Side-chain changes in a minibinder designed against a yeast ferroxidase

The target is a ferroxidase from Saccharomycetaceae, with the sequence: MFRNSIIRFQRYVSHPVQKNISRSISSKILVLSAARNLTFKQLTVNNKVSQRAYASASTGGFQIPDEVKNLNIEVYHNVADQFLEELSENIEDISQNFPKDIPDVDLSHGVLTVTVHKFGTYVINKQPPNKQIWLASPISGPNRYDYYKGEWVSLRDNTKILDVLKKELTEAVPNAKISL

The starting design is a 75-residue minibinder, with the sequence: DDEGYEKLFRLEIEKSENISYIITGLRDEEGNYFIRLAKVDKDGEIVGPPFLIAVPQFFSLRYLLKFVEFFEEEQ

In silico complex, binder last:
């Protein structure tokens, strides 16, 4: 995927202004040639599957259901916001009973952040361009979910975001009976 | 900063002579962290809608590249 990619990195200076941030690292090219050979081989295979335009890359060849493709953006916002609000409330209930295990839960502007002592910080957020919800799990990595039949589902592997969270929070708070 | 975000870093991944991905690390006024992913052509013009993804404060480069992979697949 990123084999032989040229990577340019620039850190911005965040204090007031004595230094302008436009001094880029002019000739410093980061090469991820050892980063998993997979990057370019997978891109070559993906070019062979260029017909994926009919199936969306997010499903890995599974045909996207019409109700996912045709979801109205206003409905998306309503169901995504309702989901995050209910999820936040349920996790806050767990946090109240187990404050050492889940010390912080915050929902603001479509971003749910959950601090889990054992594993680190979870971030669940809306992705309106694709009408999705994305999960940043500190232990299982990132994932993305479509709204399908009233649930948020990863169509690539047919898993539900709530099942992932239930499993991981149960491991993080073994004395809790997790119901999401 | 001009969109209410403080810019923290910029990472550019050149995929070919004609396509690059720009990843911008951001922090809002409340201290929440984001990355913005954008696809650009050889002239630096944005191709398709950028994604704004909320992220933890700390993450590995490998973790970041997984988001880029997802973004690429959604294009």
């Amino acid at each position: 995927m990123f084999r032989n990619s040229i990577i340019r990195f620039q850190r911005y200076v965040s204090h007031p202004v004595q230094k302008n941030i436009s001094r880029s690292i002019s000739s410093k090219i980061l090469v991820l040639s050892a980063a998993r050979n997979l990057t370019f081989k997978q891109l070559t295979v993906n070019n062979k599957v260029s017909q994926r335009a009919y199936a969306s890359a997010s499903t890995g060849g599974f045909q996207i259901p019409d109700e996912v493709k045709n979801l109205n953006i206003e409905v998306y916002h309503n169901v995504a916001d309702q989901f995050l609000e209910e999820l936040s409330e349920n996790i806050e209930d767990i946090s109240q009973n187990f404050p050492k295990d889940i010390p912080d839960v915050d929902l603001s502007h479509g971003v749910l952040t959950v601090t889990v002592h054992k594993f680190g910080t979870y971030v669940i957020n809306k992705q309106p361009p694709n009408k999705q919800i994305w999960l940043a799990s500190p232990i299982s990595g990132p994932n993305r979910y479509d709204y399908y039949k009233g649930e948020w589902v990863s169509l690539r592997d047919n898993t539900k975001i709530l099942d992932v969270l239930k499993k991981e929070l149960t491991e993080a708070v073994p004395n809790a009976k997790i119901s999401l | 900063d001009d969109e209410g975000y403080e810019k923290l870093f910029r990472l550019e991944i050149e995929k070919s002579e004609n396509i690059s991905y720009i990843i911008t690390g951001l922090r809002d006024e409340e201290g929440n962290y984001f990355i913005r992913l954008a696809k650009v052509d050889k002239d630096g013009e944005i191709v398709g809608p950028p994604f704004l993804i909320a992220v933890p404060q700390f993450f590995s480069l490998r973790y970041l590249l997984k988001f880029v992979e997802f973004f690429e697949e959604e294009q």

The site has two parts. The binder's first strand pairs with a target strand running from Ile6 towards Tyr12, near the target's Met1 and Phe2. The binder's fourth strand and its helix meet a target sheet bearing Val111, Val123, Asn125, Trp134 and Ala136, together with the adjoining Pro142 and Arg144. All structures and binding outcomes described here come from computation, and none has been measured. Each mutant is compared with the reference, the best design up to that point, which is initially the starting design.

The change Glu74→Arg, at the end of the binder's helix, is predicted to be harmful. The glutamate lies against target Asn130, hydrogen-bonds to Gln132 and forms a salt bridge with Arg144, whereas the mutant has no reliable binding pose. Reversing the charge probably turns attraction to Arg144 into repulsion.

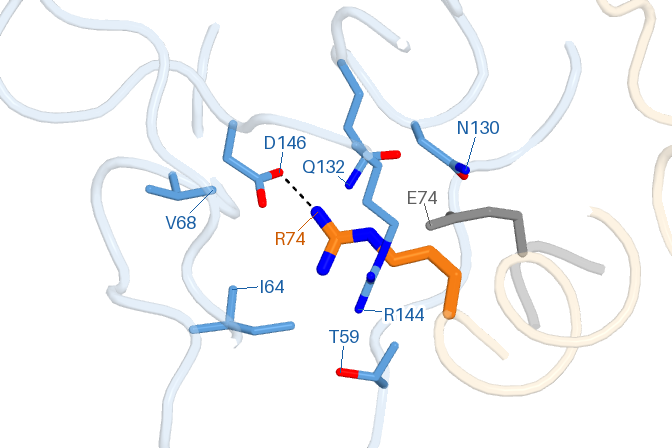
Glu74→Arg near target Asn130, Gln132 and Arg144, with the old side chain in gray, the new one in orange and target residues in blue. The close-ups each come from a single predicted structure, whose polar contacts are dashed; the text goes by what most predictions agree on, which may be fewer bonds.

With Glu14→Met, in the first strand, the modelled interface deteriorates. Glu14 pairs through its backbone with target Ile6, rests against that residue and forms a salt bridge with Arg8. Methionine could supply the same backbone groups but has no charge, so the missing salt bridge may be why the mutant cannot be placed with confidence.

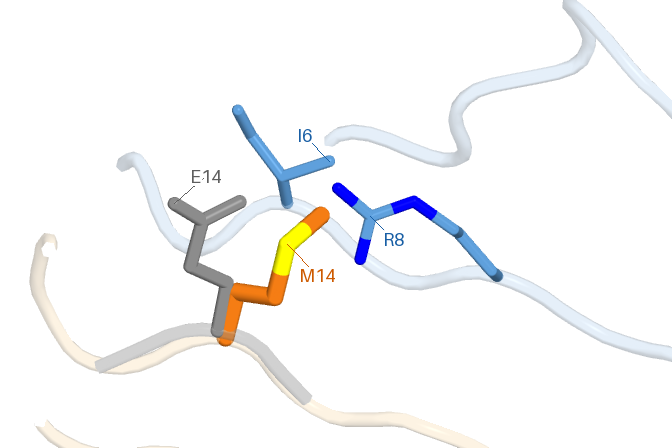
Glu14→Met, overlaid on the reference pose, with target Ile6 and Arg8.

The helix mutant Glu73→Gln ranks lower, and its placement is uncertain. Glu73 touches target Ala57 and pairs with Arg144. Since glutamine is nearly the same shape but neutral, the result suggests that the negative charge itself matters here.

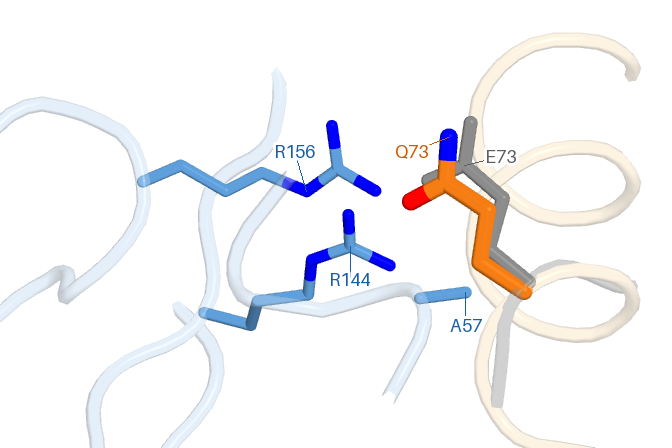
Glu73→Gln, overlaid on the reference pose, with target Ala57, Arg144 and Arg156.

Lys66→Asn, also in the helix, is predicted to be harmful and leaves the pose unresolved. The lysine lies against target Pro142, presumably through the hydrocarbon part of its side chain. Asparagine is shorter and less suited to helices, and either property could contribute.

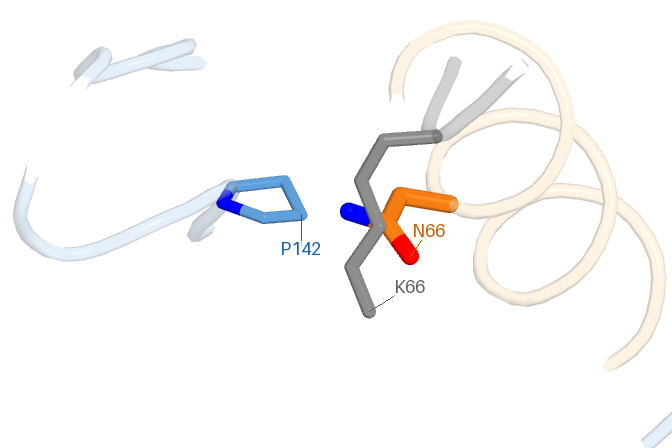
Lys66→Asn beside target Pro142.

For Tyr63→Phe, the modelled interface improves greatly. This helix tyrosine covers target Ala136, Gly141 and Pro142 and hydrogen-bonds to the backbone of Ser137. Phenylalanine keeps the ring contacts and gives up the hydrogen bond, while binder Glu73 loses its contact with target Ala57. The patch seems to favor a nonpolar ring, perhaps because the hydrogen bond does not repay the cost of removing water from the hydroxyl. This mutant becomes the reference.

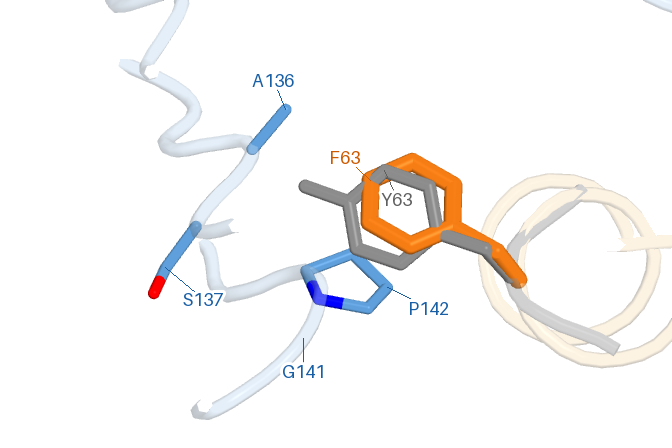
Tyr63→Phe, with the old binder overlaid on the new pose, beside target Ala136, Ser137, Gly141 and Pro142.

The loop change Gln57→Pro is predicted to be harmless, leaving the ranking about the same. Glutamine only grazes target Leu30, whereas proline meets Thr121 and makes a backbone hydrogen bond with Leu32. These added contacts bring no evident advantage, and the change is not kept.

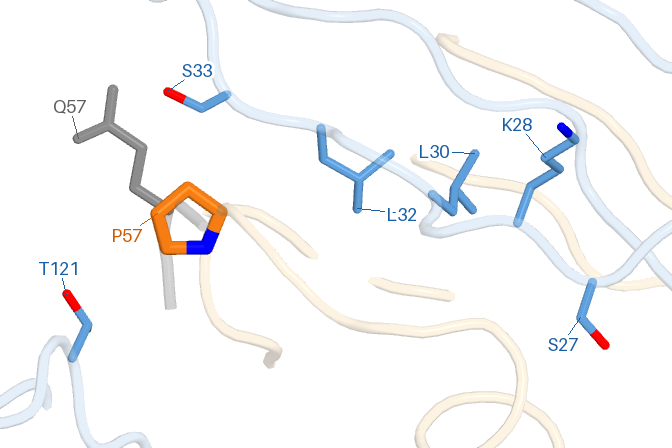
Gln57→Pro with target Leu30, Leu32 and Thr121.

The mutant Phe9→Tyr/Gly48→Val/Phe59→Tyr ranks far lower. In the first strand, the binder's new Tyr9 still meets the target's Phe9, and loop position 48 has no lasting target contact before or after. At loop position 59, packing on target Leu30 gives way to a glancing contact with Val31. The pose moves, separating binder Tyr21 from target Phe2 and binder Phe67 from target Ala136. The lost nonpolar contacts may explain the decline, but no single change can be blamed.

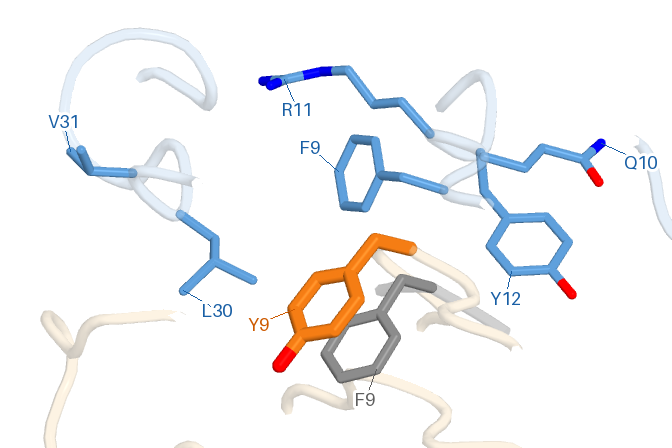
Phe9→Tyr in the binder, with target Phe9, Arg11, Tyr12, Leu30 and Val31.

On its own, Phe67→Trp is predicted to be very harmful. From the helix, Phe67 fits against target Trp134, Ala136 and Pro142, and no dependable pose emerges with tryptophan. The larger indole ring is probably too bulky for this space.

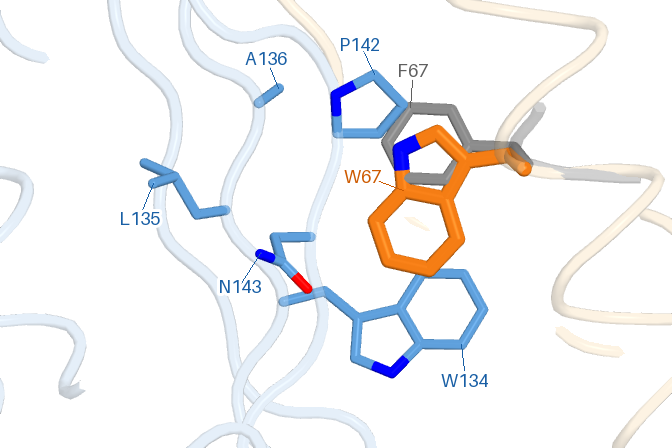
Phe67→Trp, overlaid on the reference pose, with target Trp134, Ala136 and Pro142.

Under Phe9→Tyr/Gln57→Pro/Phe67→Trp, the modelled interface deteriorates sharply. Binder Tyr9 keeps target Phe9 and adds Leu32, Pro57 has no persistent contact, and Trp67 retains target Trp134 and Pro142 but not Ala136. The binder shifts, losing the hydrogen bonds from its Lys15 to the target's Met1 backbone and from its Glu30 to target Ser108, as well as the contact of its Phe51 with target Pro129. Trp67 is the likeliest cause, given its effect alone.

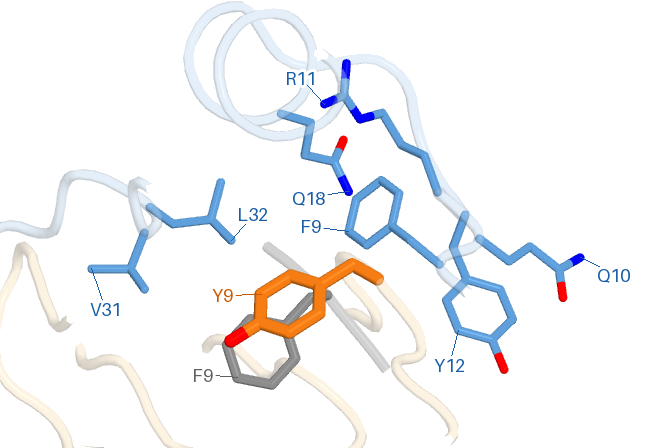
Phe9→Tyr in the binder, with target Phe9, Tyr12, Val31 and Leu32.

Ala54→Leu, in the fourth strand, ranks far lower and yields no trustworthy pose. The alanine sits against target Val111 and Asn125, and its backbone hydrogen-bonds to Asn125. Where the backbone approaches so closely, there is probably room for a methyl group but not for leucine's branched side chain.

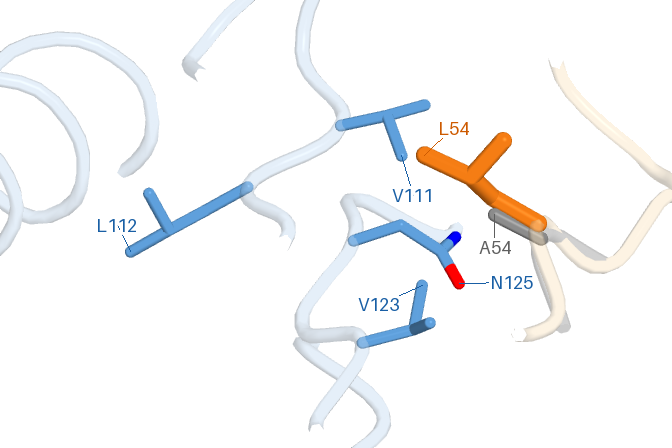
Ala54→Leu, overlaid on the reference pose, with target Val111, Val123 and Asn125.

The combination Phe9→Tyr/Ala54→Leu/Phe67→Trp is predicted to be very harmful. In the reference these positions contact target Phe9, the Val111 region and the Trp134 region, respectively, but the mutant cannot be positioned reliably. Leu54 and Trp67 each rank far lower alone, so the result says little about Tyr9.

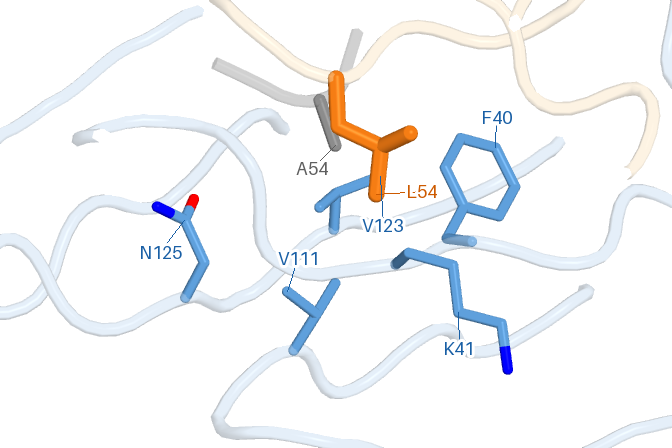
Ala54→Leu with target Val111, Val123 and Asn125.

The modelled interface deteriorates severely with Glu6→Asp/Gln57→Leu/Glu74→Met, and the pose is uncertain. Binder Glu6 and Gln57 only brush target Ser14 and Leu30, whereas Glu74 bonds to target Gln132 and Arg144. Methionine cannot replace those polar interactions, which is a plausible cause, although it is not tested separately.

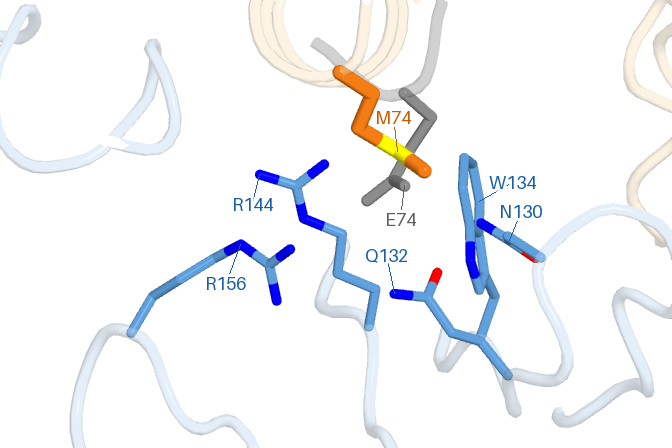
Glu74→Met, overlaid on the reference pose, with target Asn130, Gln132 and Arg144.

Glu14→Asn/Phe59→Glu/Phe67→Asn ranks far below the reference, without a settled pose. The changes remove the charge that pairs with target Arg8, the ring that covers Leu30 and the ring that meets Trp134, Ala136 and Pro142. Polar groups now stand where nonpolar packing was, and any of these losses could contribute.

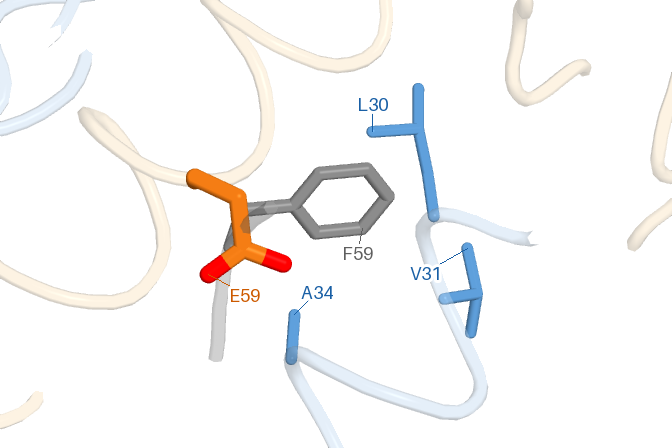
Phe59→Glu, overlaid on the reference pose, with target Leu30, Val31 and Ala34.

Leu8→Arg/Leu65→Phe/Glu74→Leu is predicted to be strongly harmful, and no convincing pose is found. Binder Leu8 pairs with target Tyr12 through the backbone, which arginine could also do, and Leu65 in the helix rests on target Phe2, where a ring may fit differently. Leu74 cannot bond to target Gln132 or Arg144 as glutamate does. This agrees with the earlier mutants at position 74, though the effects cannot be separated.

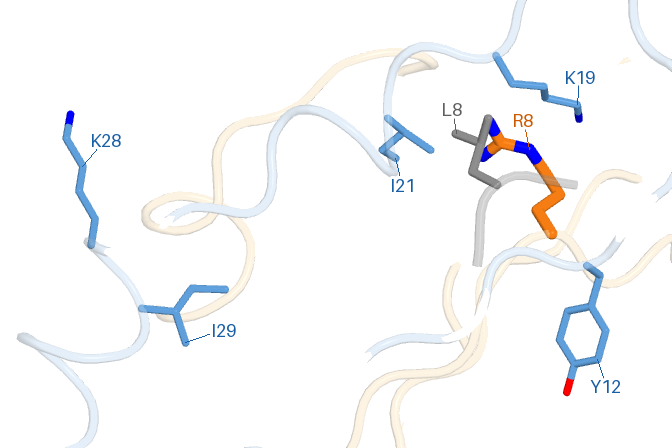
Leu8→Arg with target Tyr12, Lys19, Ile21, Lys28 and Ile29.

With Phe59→Tyr alone, the modelled interface deteriorates greatly. Phe59 lies on target Leu30, and the added hydroxyl leaves the binder without a credible pose. A polar group may be unwelcome here, although this light contact hardly explains so large an effect. The same change could account for the earlier decline of the triple mutant containing it.

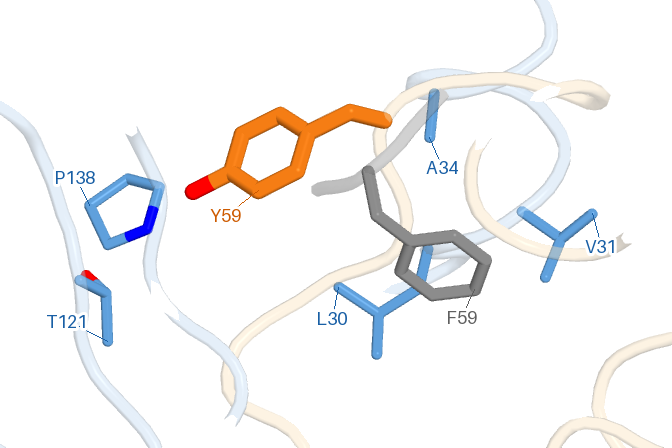
Phe59→Tyr, overlaid on the reference pose, with target Leu30, Val31 and Ala34.

The mutant Phe9→Tyr/Asn32→Arg/Phe51→Met ranks far higher. Binder Tyr9 preserves the contact with target Phe9. In the third strand, Asn32 only skims target Asp106, Ser108, Val111 and Thr113, whereas the longer Arg32 lies against Ser108 and hydrogen-bonds to its backbone. In the fourth strand, Met51 keeps target Trp134 and exchanges Pro129 and Asn130 for Gln127. The pose shifts, bringing binder Leu61 onto target Ile7 and taking binder Phe59 off target Leu30. Arginine's reach and methionine's flexibility may allow a better fit, but none of the changes is isolated. All three are carried forward.

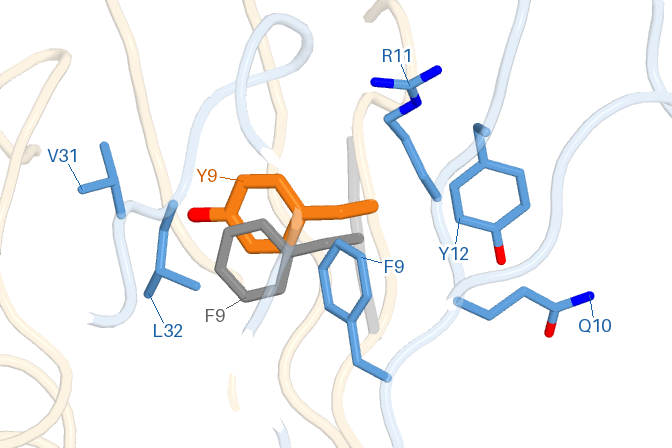
Phe9→Tyr in the binder, with target Phe9, Gln10, Arg11 and Tyr12.

The best design overall is therefore Phe9→Tyr/Asn32→Arg/Phe51→Met/Tyr63→Phe, which ranks far above the starting design and has a confidently predicted interface. Its sequence is: DDEGYEKLYRLEIEKSENISYIITGLRDEEGRYFIRLAKVDKDGEIVGPPMLIAVPQFFSLRFLLKFVEFFEEEQ

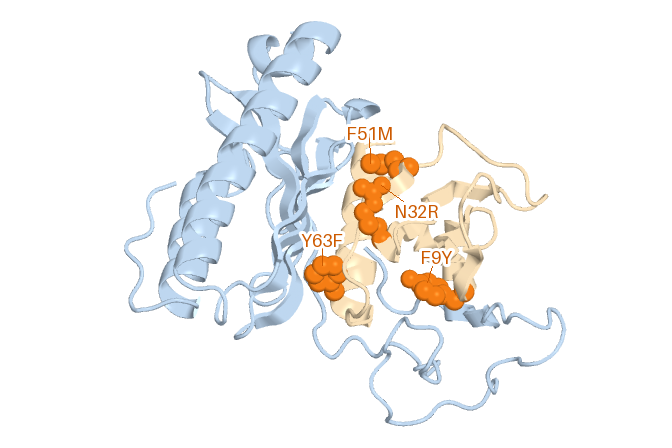
The final complex, with the target in pale blue, the binder in pale orange and the side chains that differ from the start as orange spheres.

Against this target, the predictions favor a binder that pairs its first strand with the target's N-terminal strand and presents nonpolar residues, such as its Leu11, Ile13 and Val68, to the target's Phe2, Ile7 and Phe9. In the helix, they favor phenylalanine at positions 63 and 67, covering target Ala136 and Pro142 alongside the binder's Phe70 and the long side chain of its Lys66. They also favor glutamate at binder position 14, facing target Arg8, and at 73 and 74, facing Arg144, with Glu73 also reaching Arg156 in the final design. Position 54 appears to need a small side chain beside target Val111 and Asn125. Binder Tyr9, Arg32 and Met51 are supported only as a set.

The predictions disfavor neutralizing or reversing those acidic residues, enlarging positions 54 or 67, shortening Lys66 to asparagine, and placing a hydroxyl on the rings at 59 or 63, although Phe59 no longer packs on target Leu30 in the final pose. An extra hydrogen bond is not in itself a predicted gain, as both Tyr63 and Pro57 show.